Substitutions in a helical minibinder directed at an archaeal ankyrin repeat protein

The chemical problem at this site was to cover a surface on which charged, polar and nonpolar groups lay close together. The target, an ankyrin repeat domain-containing protein from Archaea, presented hydroxyl groups and basic side chains among leucines, alanines and prolines, spread over helices and loops. Burying such a surface generally requires both a close fit and new partners for the polar groups that lose their water. All structures and binding outcomes described here came from a model that predicts protein structure, and none was measured.

Target sequence: MGKARLSEESLRKNILTFSSTGERERFESSMHDYLLSVGNAADLSMPLSTHDPRTPLLCAIAANSETFTKRLLELGVKPTKTELANAALNPRIRKILEARGFAFPR

Starting binder sequence (86 residues): SEKKRRLAAKLFRLIDRDVRRVYNRLRKDPKKLKKALKKVFRKYLKIAMKNGLVGEVLAFEQGAVNELGDKAAAEAFDEFLDDVAA

Modelled complex:
Amino acid sequence: MGKARLSEESLRKNILTFSSTGERERFESSMHDYLLSVGNAADLSMPLSTHDPRTPLLCAIAANSETFTKRLLELGVKPTKTELANAALNPRIRKILEARGFAFPR
Amino acid sequence: SEKKRRLAAKLFRLIDRDVRRVYNRLRKDPKKLKKALKKVFRKYLKIAMKNGLVGEVLAFEQGAVNELGDKAAAEAFDEFLDDVAA
């Protein structure tokens, strides 16, 4: 018997919250569970809320989550220019995107 | 932290307000509009970097610009992002 899972809506709220607070372990736990529920690139490229424009990838970059930045890219999520700019300010995340062939704006 | 979350919410409102004010004042002068908008974007980037809210602020600025539906405003933000990533 496992723990009851949080709803998809609660996971979205937690991802947004823990990305902002920098609570990376809680962020990664919520993202892990979210990806079990939502596993396709199209849905994962959408904003997490109708009232907050942040996407899963932007939140992973902002949370400094190398694990989930890589995972989202592996699932086929394409970074927007805004996400690239955010990543450019983080050397470790920048390297992940460069290794996958994404060019940063000049 | 609760303080950081409250700041992010405040920044969302302030960014929307400042972007709209600049647009309403300067929408008929694309060159001045772009220059003024970039000043707004740089202002909030400084605050965002100081407070660990860069992802949020960039997303909020993109959202505010998108709602204008204005080519010069979109170009201003696009050029600003190039500067950030350089």

In the starting model, binder helix 3 lay against target Ser20, Pro53, Arg54, Thr82 and Asn86. Helix 4 covered target Lys81, Thr82, Ala85, Leu89 and Pro105, and helix 1 reached target Ser20. All substitutions were made in the binder, each on the best design available at the time, termed the template.

Trial 1. For the A59K/D78N variant, predicted affinity for the target fell steeply relative to the template, and the complex could not be modelled with confidence. Binder Ala59, in helix 3, had grazed target Pro53, Arg54, Leu58 and Thr82. Binder Asp78, in helix 4, had held target Lys81 through a salt bridge, packing and a backbone hydrogen bond. A long, positive lysine may have been hard to accommodate near target Arg54, while asparagine lacked the charge needed for the salt bridge. Their effects could not be separated, and neither was kept.

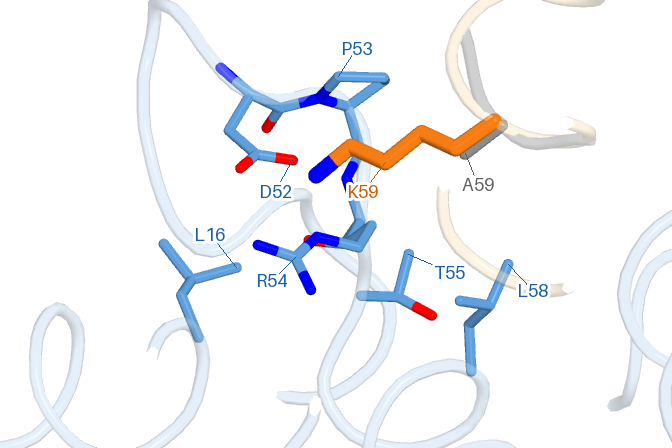
A59K laid onto the template's pose near target Pro53, Arg54 and Leu58, with the old side chain in gray, the new one in orange and target residues in blue. In every panel, a dashed line is a polar contact in that particular model; the text follows the consensus of the predictions, so the two can differ.

Trial 2. Variant A85M showed a predicted gain in affinity. Binder Ala85, near the end of helix 4, had rested only against target Pro105. Methionine kept that contact and extended over target Lys81, Leu84, Ala85, Ala88 and Phe104, although binder Asp82 lost its own contact with target Pro105. The long, flexible side chain probably covered a largely nonpolar patch that alanine was too short to reach. This variant became the template.

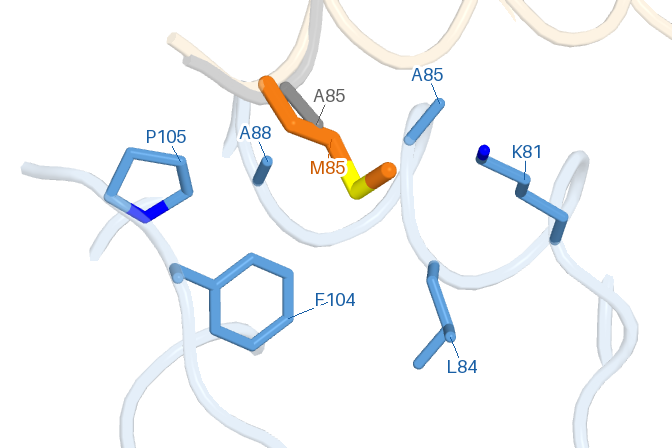
A85M shown with target Lys81, Leu84, Ala85, Ala88, Phe104 and Pro105.

Trial 3. With F12Q, the modelled association of binder and target seemed to improve. Binder Phe12, in helix 1, had made no lasting contact with the target, whereas glutamine formed a hydrogen bond to the backbone of target His51. Loops often leave backbone groups free to pair, and an amide on a flexible side chain can pair with them as a phenyl ring cannot. F12Q was carried forward together with A85M.

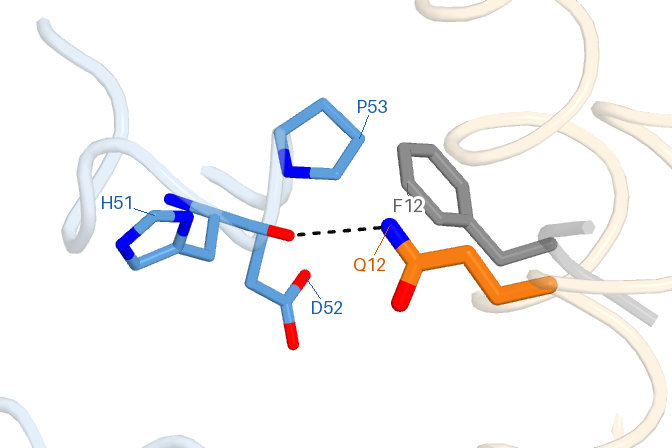
F12Q shown beside target His51, Asp52 and Pro53.

Trial 4. E61L, when placed in the template, was predicted to be unfavorable to binding. Neither glutamate nor leucine at this helix 3 position engaged the target consistently, so the contacts did not explain the result. Replacing a charged group with a hydrocarbon may have disturbed interactions within the binder itself. Binder Glu61 was retained.

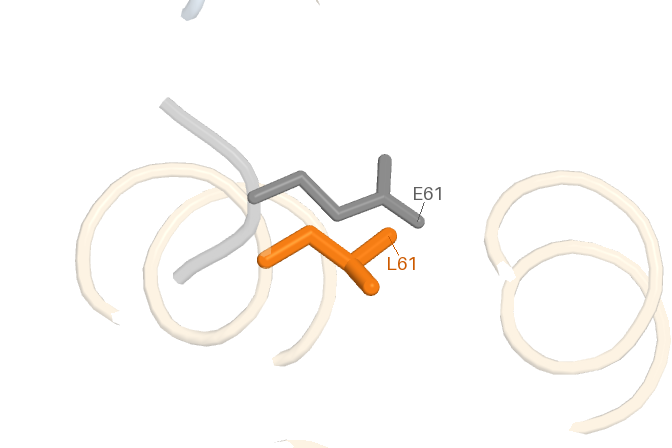
E61L, with no target residue near enough to be drawn.

Trial 5. For the R21K/E61L variant, computed affinity dropped below that of the template. R21K preserved a positive charge in binder helix 1, and neither position made a persistent target contact before or after substitution. E61L had been unfavorable alone and could have accounted for the loss, leaving the effect of R21K unknown. Both were discarded.

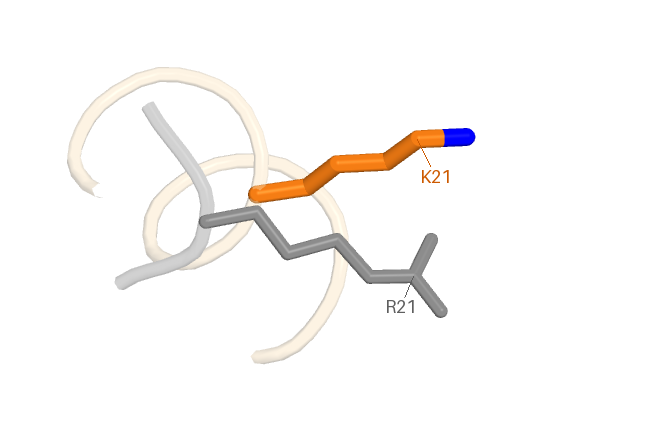
R21K, with no target residue within drawing range.

Trial 6. Variant F77Y gave essentially no change in predicted affinity. Binder Phe77, in helix 4, had only brushed target Thr82, and tyrosine, with its added hydroxyl, formed a hydrogen bond to that residue. At the same time, binder Leu81 ceased to pack against target Thr82. The new bond may have been offset by the lost packing or by the cost of removing water from the hydroxyls. The template was unchanged.

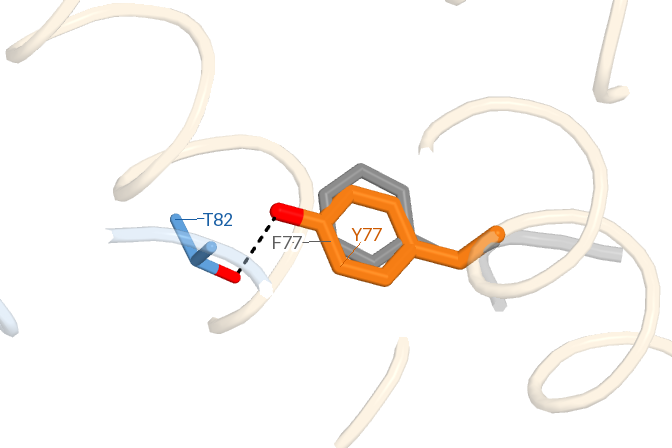
F77Y shown next to target Thr82.

Trial 7. With A59G, the predicted association deteriorated sharply. In the template, the methyl group of binder Ala59 sat against target Leu58, but glycine made only glancing contact with target Pro53, Arg54, Leu58 and Thr82. Elsewhere, binder Arg5 gained contact with target Thr21 and binder Glu56 formed a hydrogen bond to the backbone of target Ser20, while binder Met85 lost target Ala88. The methyl probably filled a small space, and glycine may also have loosened helix 3. Alanine was kept.

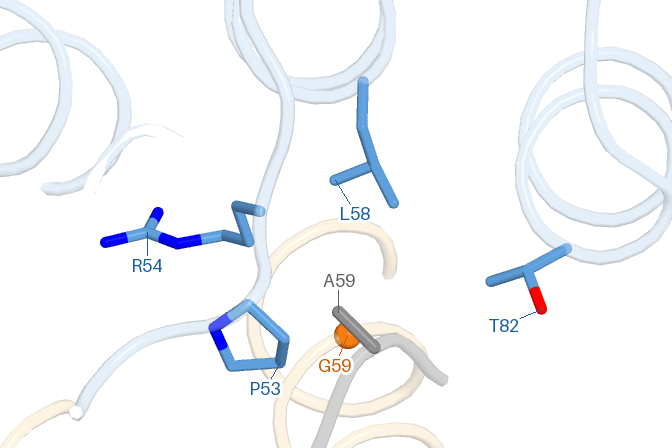
A59G shown among target Pro53, Arg54, Leu58 and Thr82.

Trial 8. Q12V appeared, in the model, to be detrimental to binding. The hydrogen bond from binder Gln12 to the backbone of target His51 disappeared, and valine established no regular contact in its place. Like the original phenylalanine, valine had no polar side-chain group, which supported the inference that the amide was the useful feature. Glutamine remained in the template.

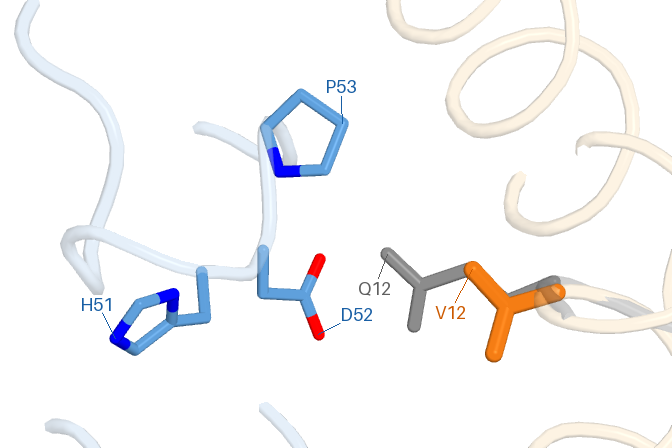
Q12V shown with target His51, Asp52 and Pro53.

Trial 9. For the L58F variant, predicted affinity declined relative to the template. Binder Leu58, in helix 3, had packed against target Ala85 and Asn86. Phenylalanine kept these contacts and also reached target Leu89, but binder Val84 lost its contact with target Ala85. The larger, rigid ring may have crowded the neighboring packing, so that a wider reach did not mean a better fit. The substitution was not adopted.

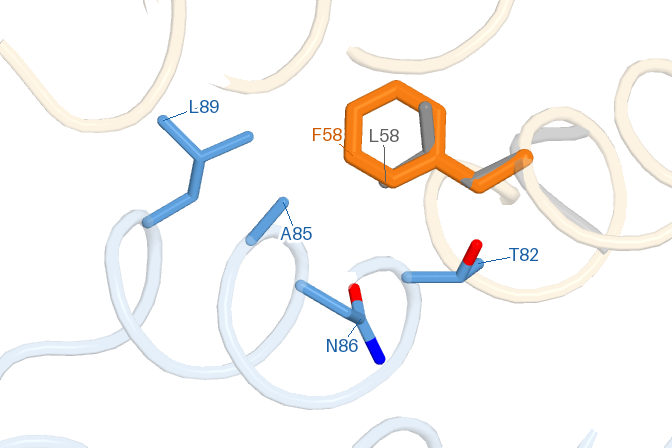
L58F shown with target Thr82, Ala85, Asn86 and Leu89.

Trial 10. Variant Q12Y/A59V showed a large loss in computed affinity. Tyrosine at binder position 12 did not reproduce the hydrogen bond to target His51, despite its hydroxyl, and made no stable contact. Valine at position 59 touched target Pro53 as well as Leu58, while binder Phe60 lost its contact with target Pro53. The branched valine may have been too bulky for the space, but the loss could not be assigned to either substitution alone. Neither was carried forward.

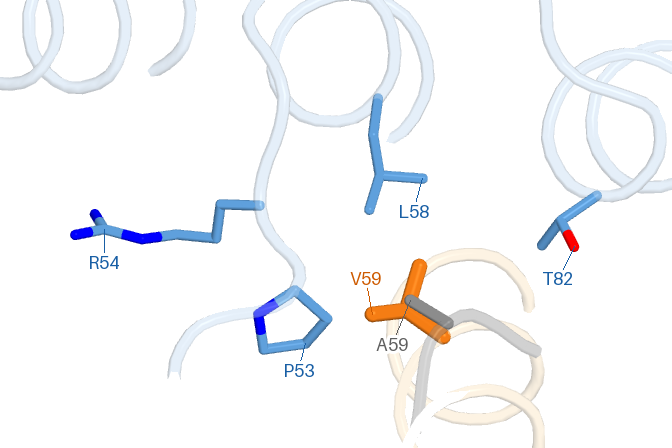
A59V shown among target Pro53, Arg54, Leu58 and Thr82.

Trial 11. With E56R, the modelled association seemed to weaken greatly. Binder Glu56, in helix 3, had formed a hydrogen bond to target Ser20 and had lain against target Arg54 in a salt bridge. Arginine merely packed against target Ser20, and the contact between binder Ala59 and target Leu58 was also lost. Charge reversal probably turned attraction to target Arg54 into repulsion and unsettled this part of the helix. The template kept its glutamate.

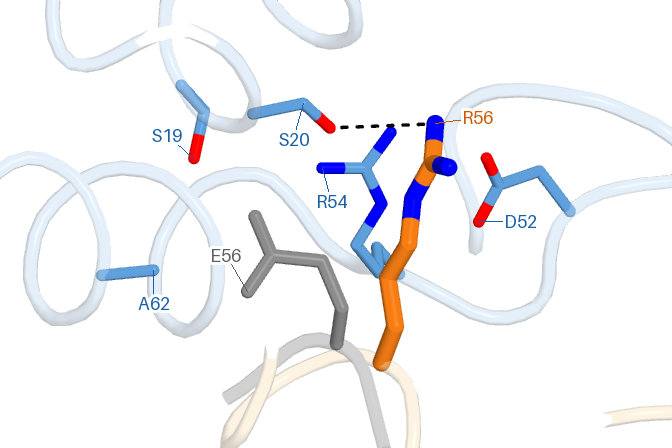
E56R shown near target Ser19, Ser20, Asp52 and Arg54.

Trial 12. M85I was predicted to work against binding. Binder Met85 had spanned target Lys81, Leu84, Ala85, Ala88 and Pro105, whereas isoleucine reached only Leu84 and Ala85 of that patch. Binder Leu81 also lost contact with target Ala85. Because the shorter alanine and isoleucine both fared worse than methionine, length and flexibility appeared to matter in addition to nonpolar character. Methionine was retained.

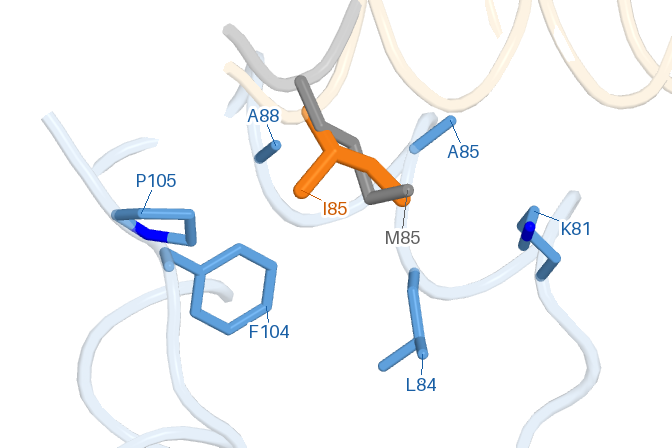
M85I shown with target Lys81, Leu84, Ala85, Ala88 and Pro105.

Trial 13. For the D78E variant, predicted affinity was lower than for the template. Glutamate preserved the salt bridge to target Lys81, but lost the packing and backbone hydrogen bond that binder Asp78 had made with the same residue. The extra methylene may have let the charges pair without holding helix 4 as close, which suggested that charge alone was insufficient. Aspartate was kept.

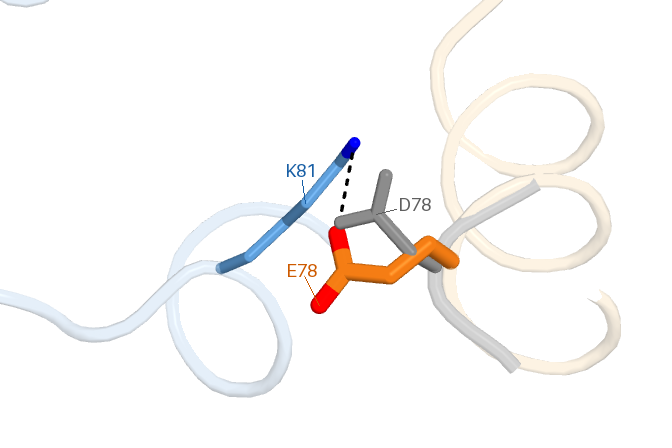
D78E shown beside target Lys81.

Trial 14. Variant A48G/F77Y produced a gain in predicted affinity. Binder Tyr77 again replaced a marginal contact with a hydrogen bond to target Thr82, and binder Lys4 gained contact with target Thr21. Position 48, in helix 2, had no sustained target contact as either alanine or glycine. Since F77Y alone had been neutral, the gain appeared to require A48G, perhaps through a small adjustment among the binder's helices. A48G was not tested alone, so its effect may have depended on the tyrosine. Both entered the template.

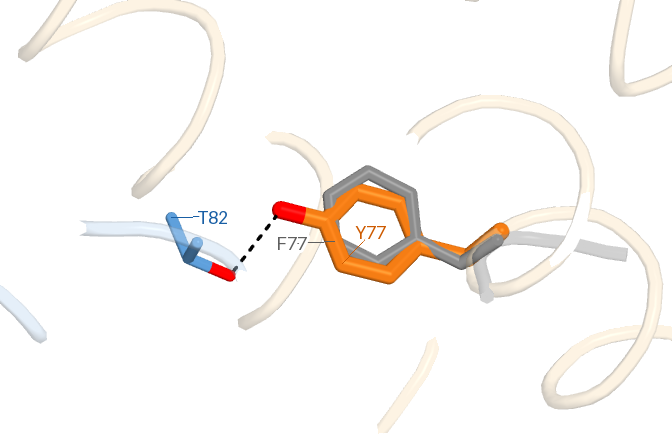
F77Y, from the A48G/F77Y variant, shown with target Thr82.

Trial 15. With L45I, the predicted association seemed to hold. Binder Leu45, in helix 2, had lightly touched target Leu89. Isoleucine lost this contact, while binder Met49 came to rest against the same target residue. One peripheral nonpolar contact apparently replaced another, and the template stayed as it was.

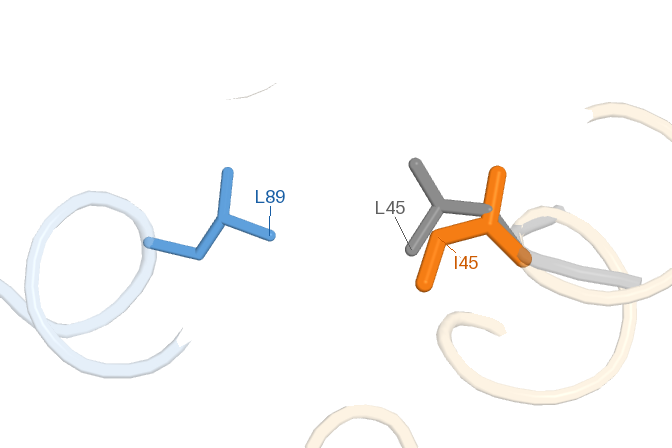
L45I shown near target Leu89.

Trial 16. L58H, when placed in the template, was predicted to be highly unfavorable to binding. Histidine lay against target Thr82 and gave up the contacts that binder Leu58 had made with target Ala85 and Asn86. Binder Ala59 also lost target Leu58, and the hydrogen bond from binder Tyr77 to target Thr82 disappeared. Together with L58F, this suggested that a flat ring fitted here less well than leucine, and the polarity of histidine may have added to the cost. Leucine was retained.

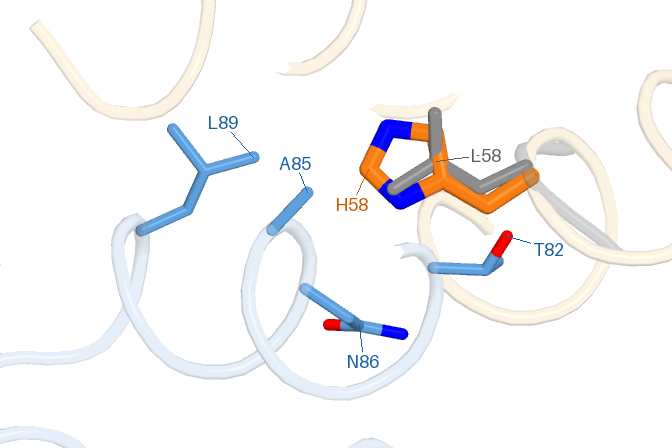
L58H shown with target Thr82, Ala85, Asn86 and Leu89.

The best design overall was that of trial 14, which carried F12Q/A48G/F77Y/A85M. Its interface was modelled with confidence, and its predicted binding was far better than that of the starting design.

Final binder sequence: SEKKRRLAAKLQRLIDRDVRRVYNRLRKDPKKLKKALKKVFRKYLKIGMKNGLVGEVLAFEQGAVNELGDKAAAEAYDEFLDDVMA

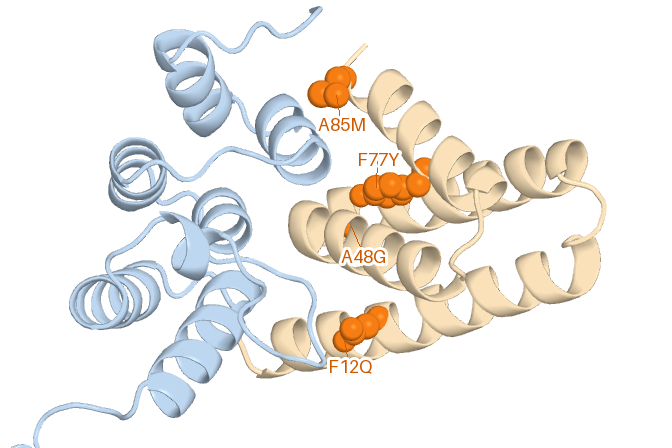
The whole final complex, with the target in pale blue, the binder in pale orange and side chains that differ from the start as orange spheres.

Taken together, the predictions favored acidic binder residues opposite the target's basic ones: Glu56 for target Arg54 and Ser20, and the short Asp78, accompanied by Asp82, for target Lys81. They favored nonpolar side chains matched to the available space, namely alanine at position 59 against target Leu58, leucine at 58 against target Ala85 and Asn86, and a long, flexible methionine at 85 across target Leu84, Ala85, Ala88 and Pro105. Glutamine was preferred at position 12, within reach of the target His51 backbone, while Tyr77, bonded to target Thr82, brought a predicted gain only alongside Gly48. Binder Lys4, Phe60, Gln62, Leu81 and Val84 completed the modelled interface but were not varied. The predictions argued against a positive charge at position 56, rings at 58, glycine at 59, a longer acid at 78, shorter side chains at 85, and nonpolar residues at 12 or, away from the target, leucine at 61. Larger residues at position 59 also appeared risky, although they were tried only together with other substitutions.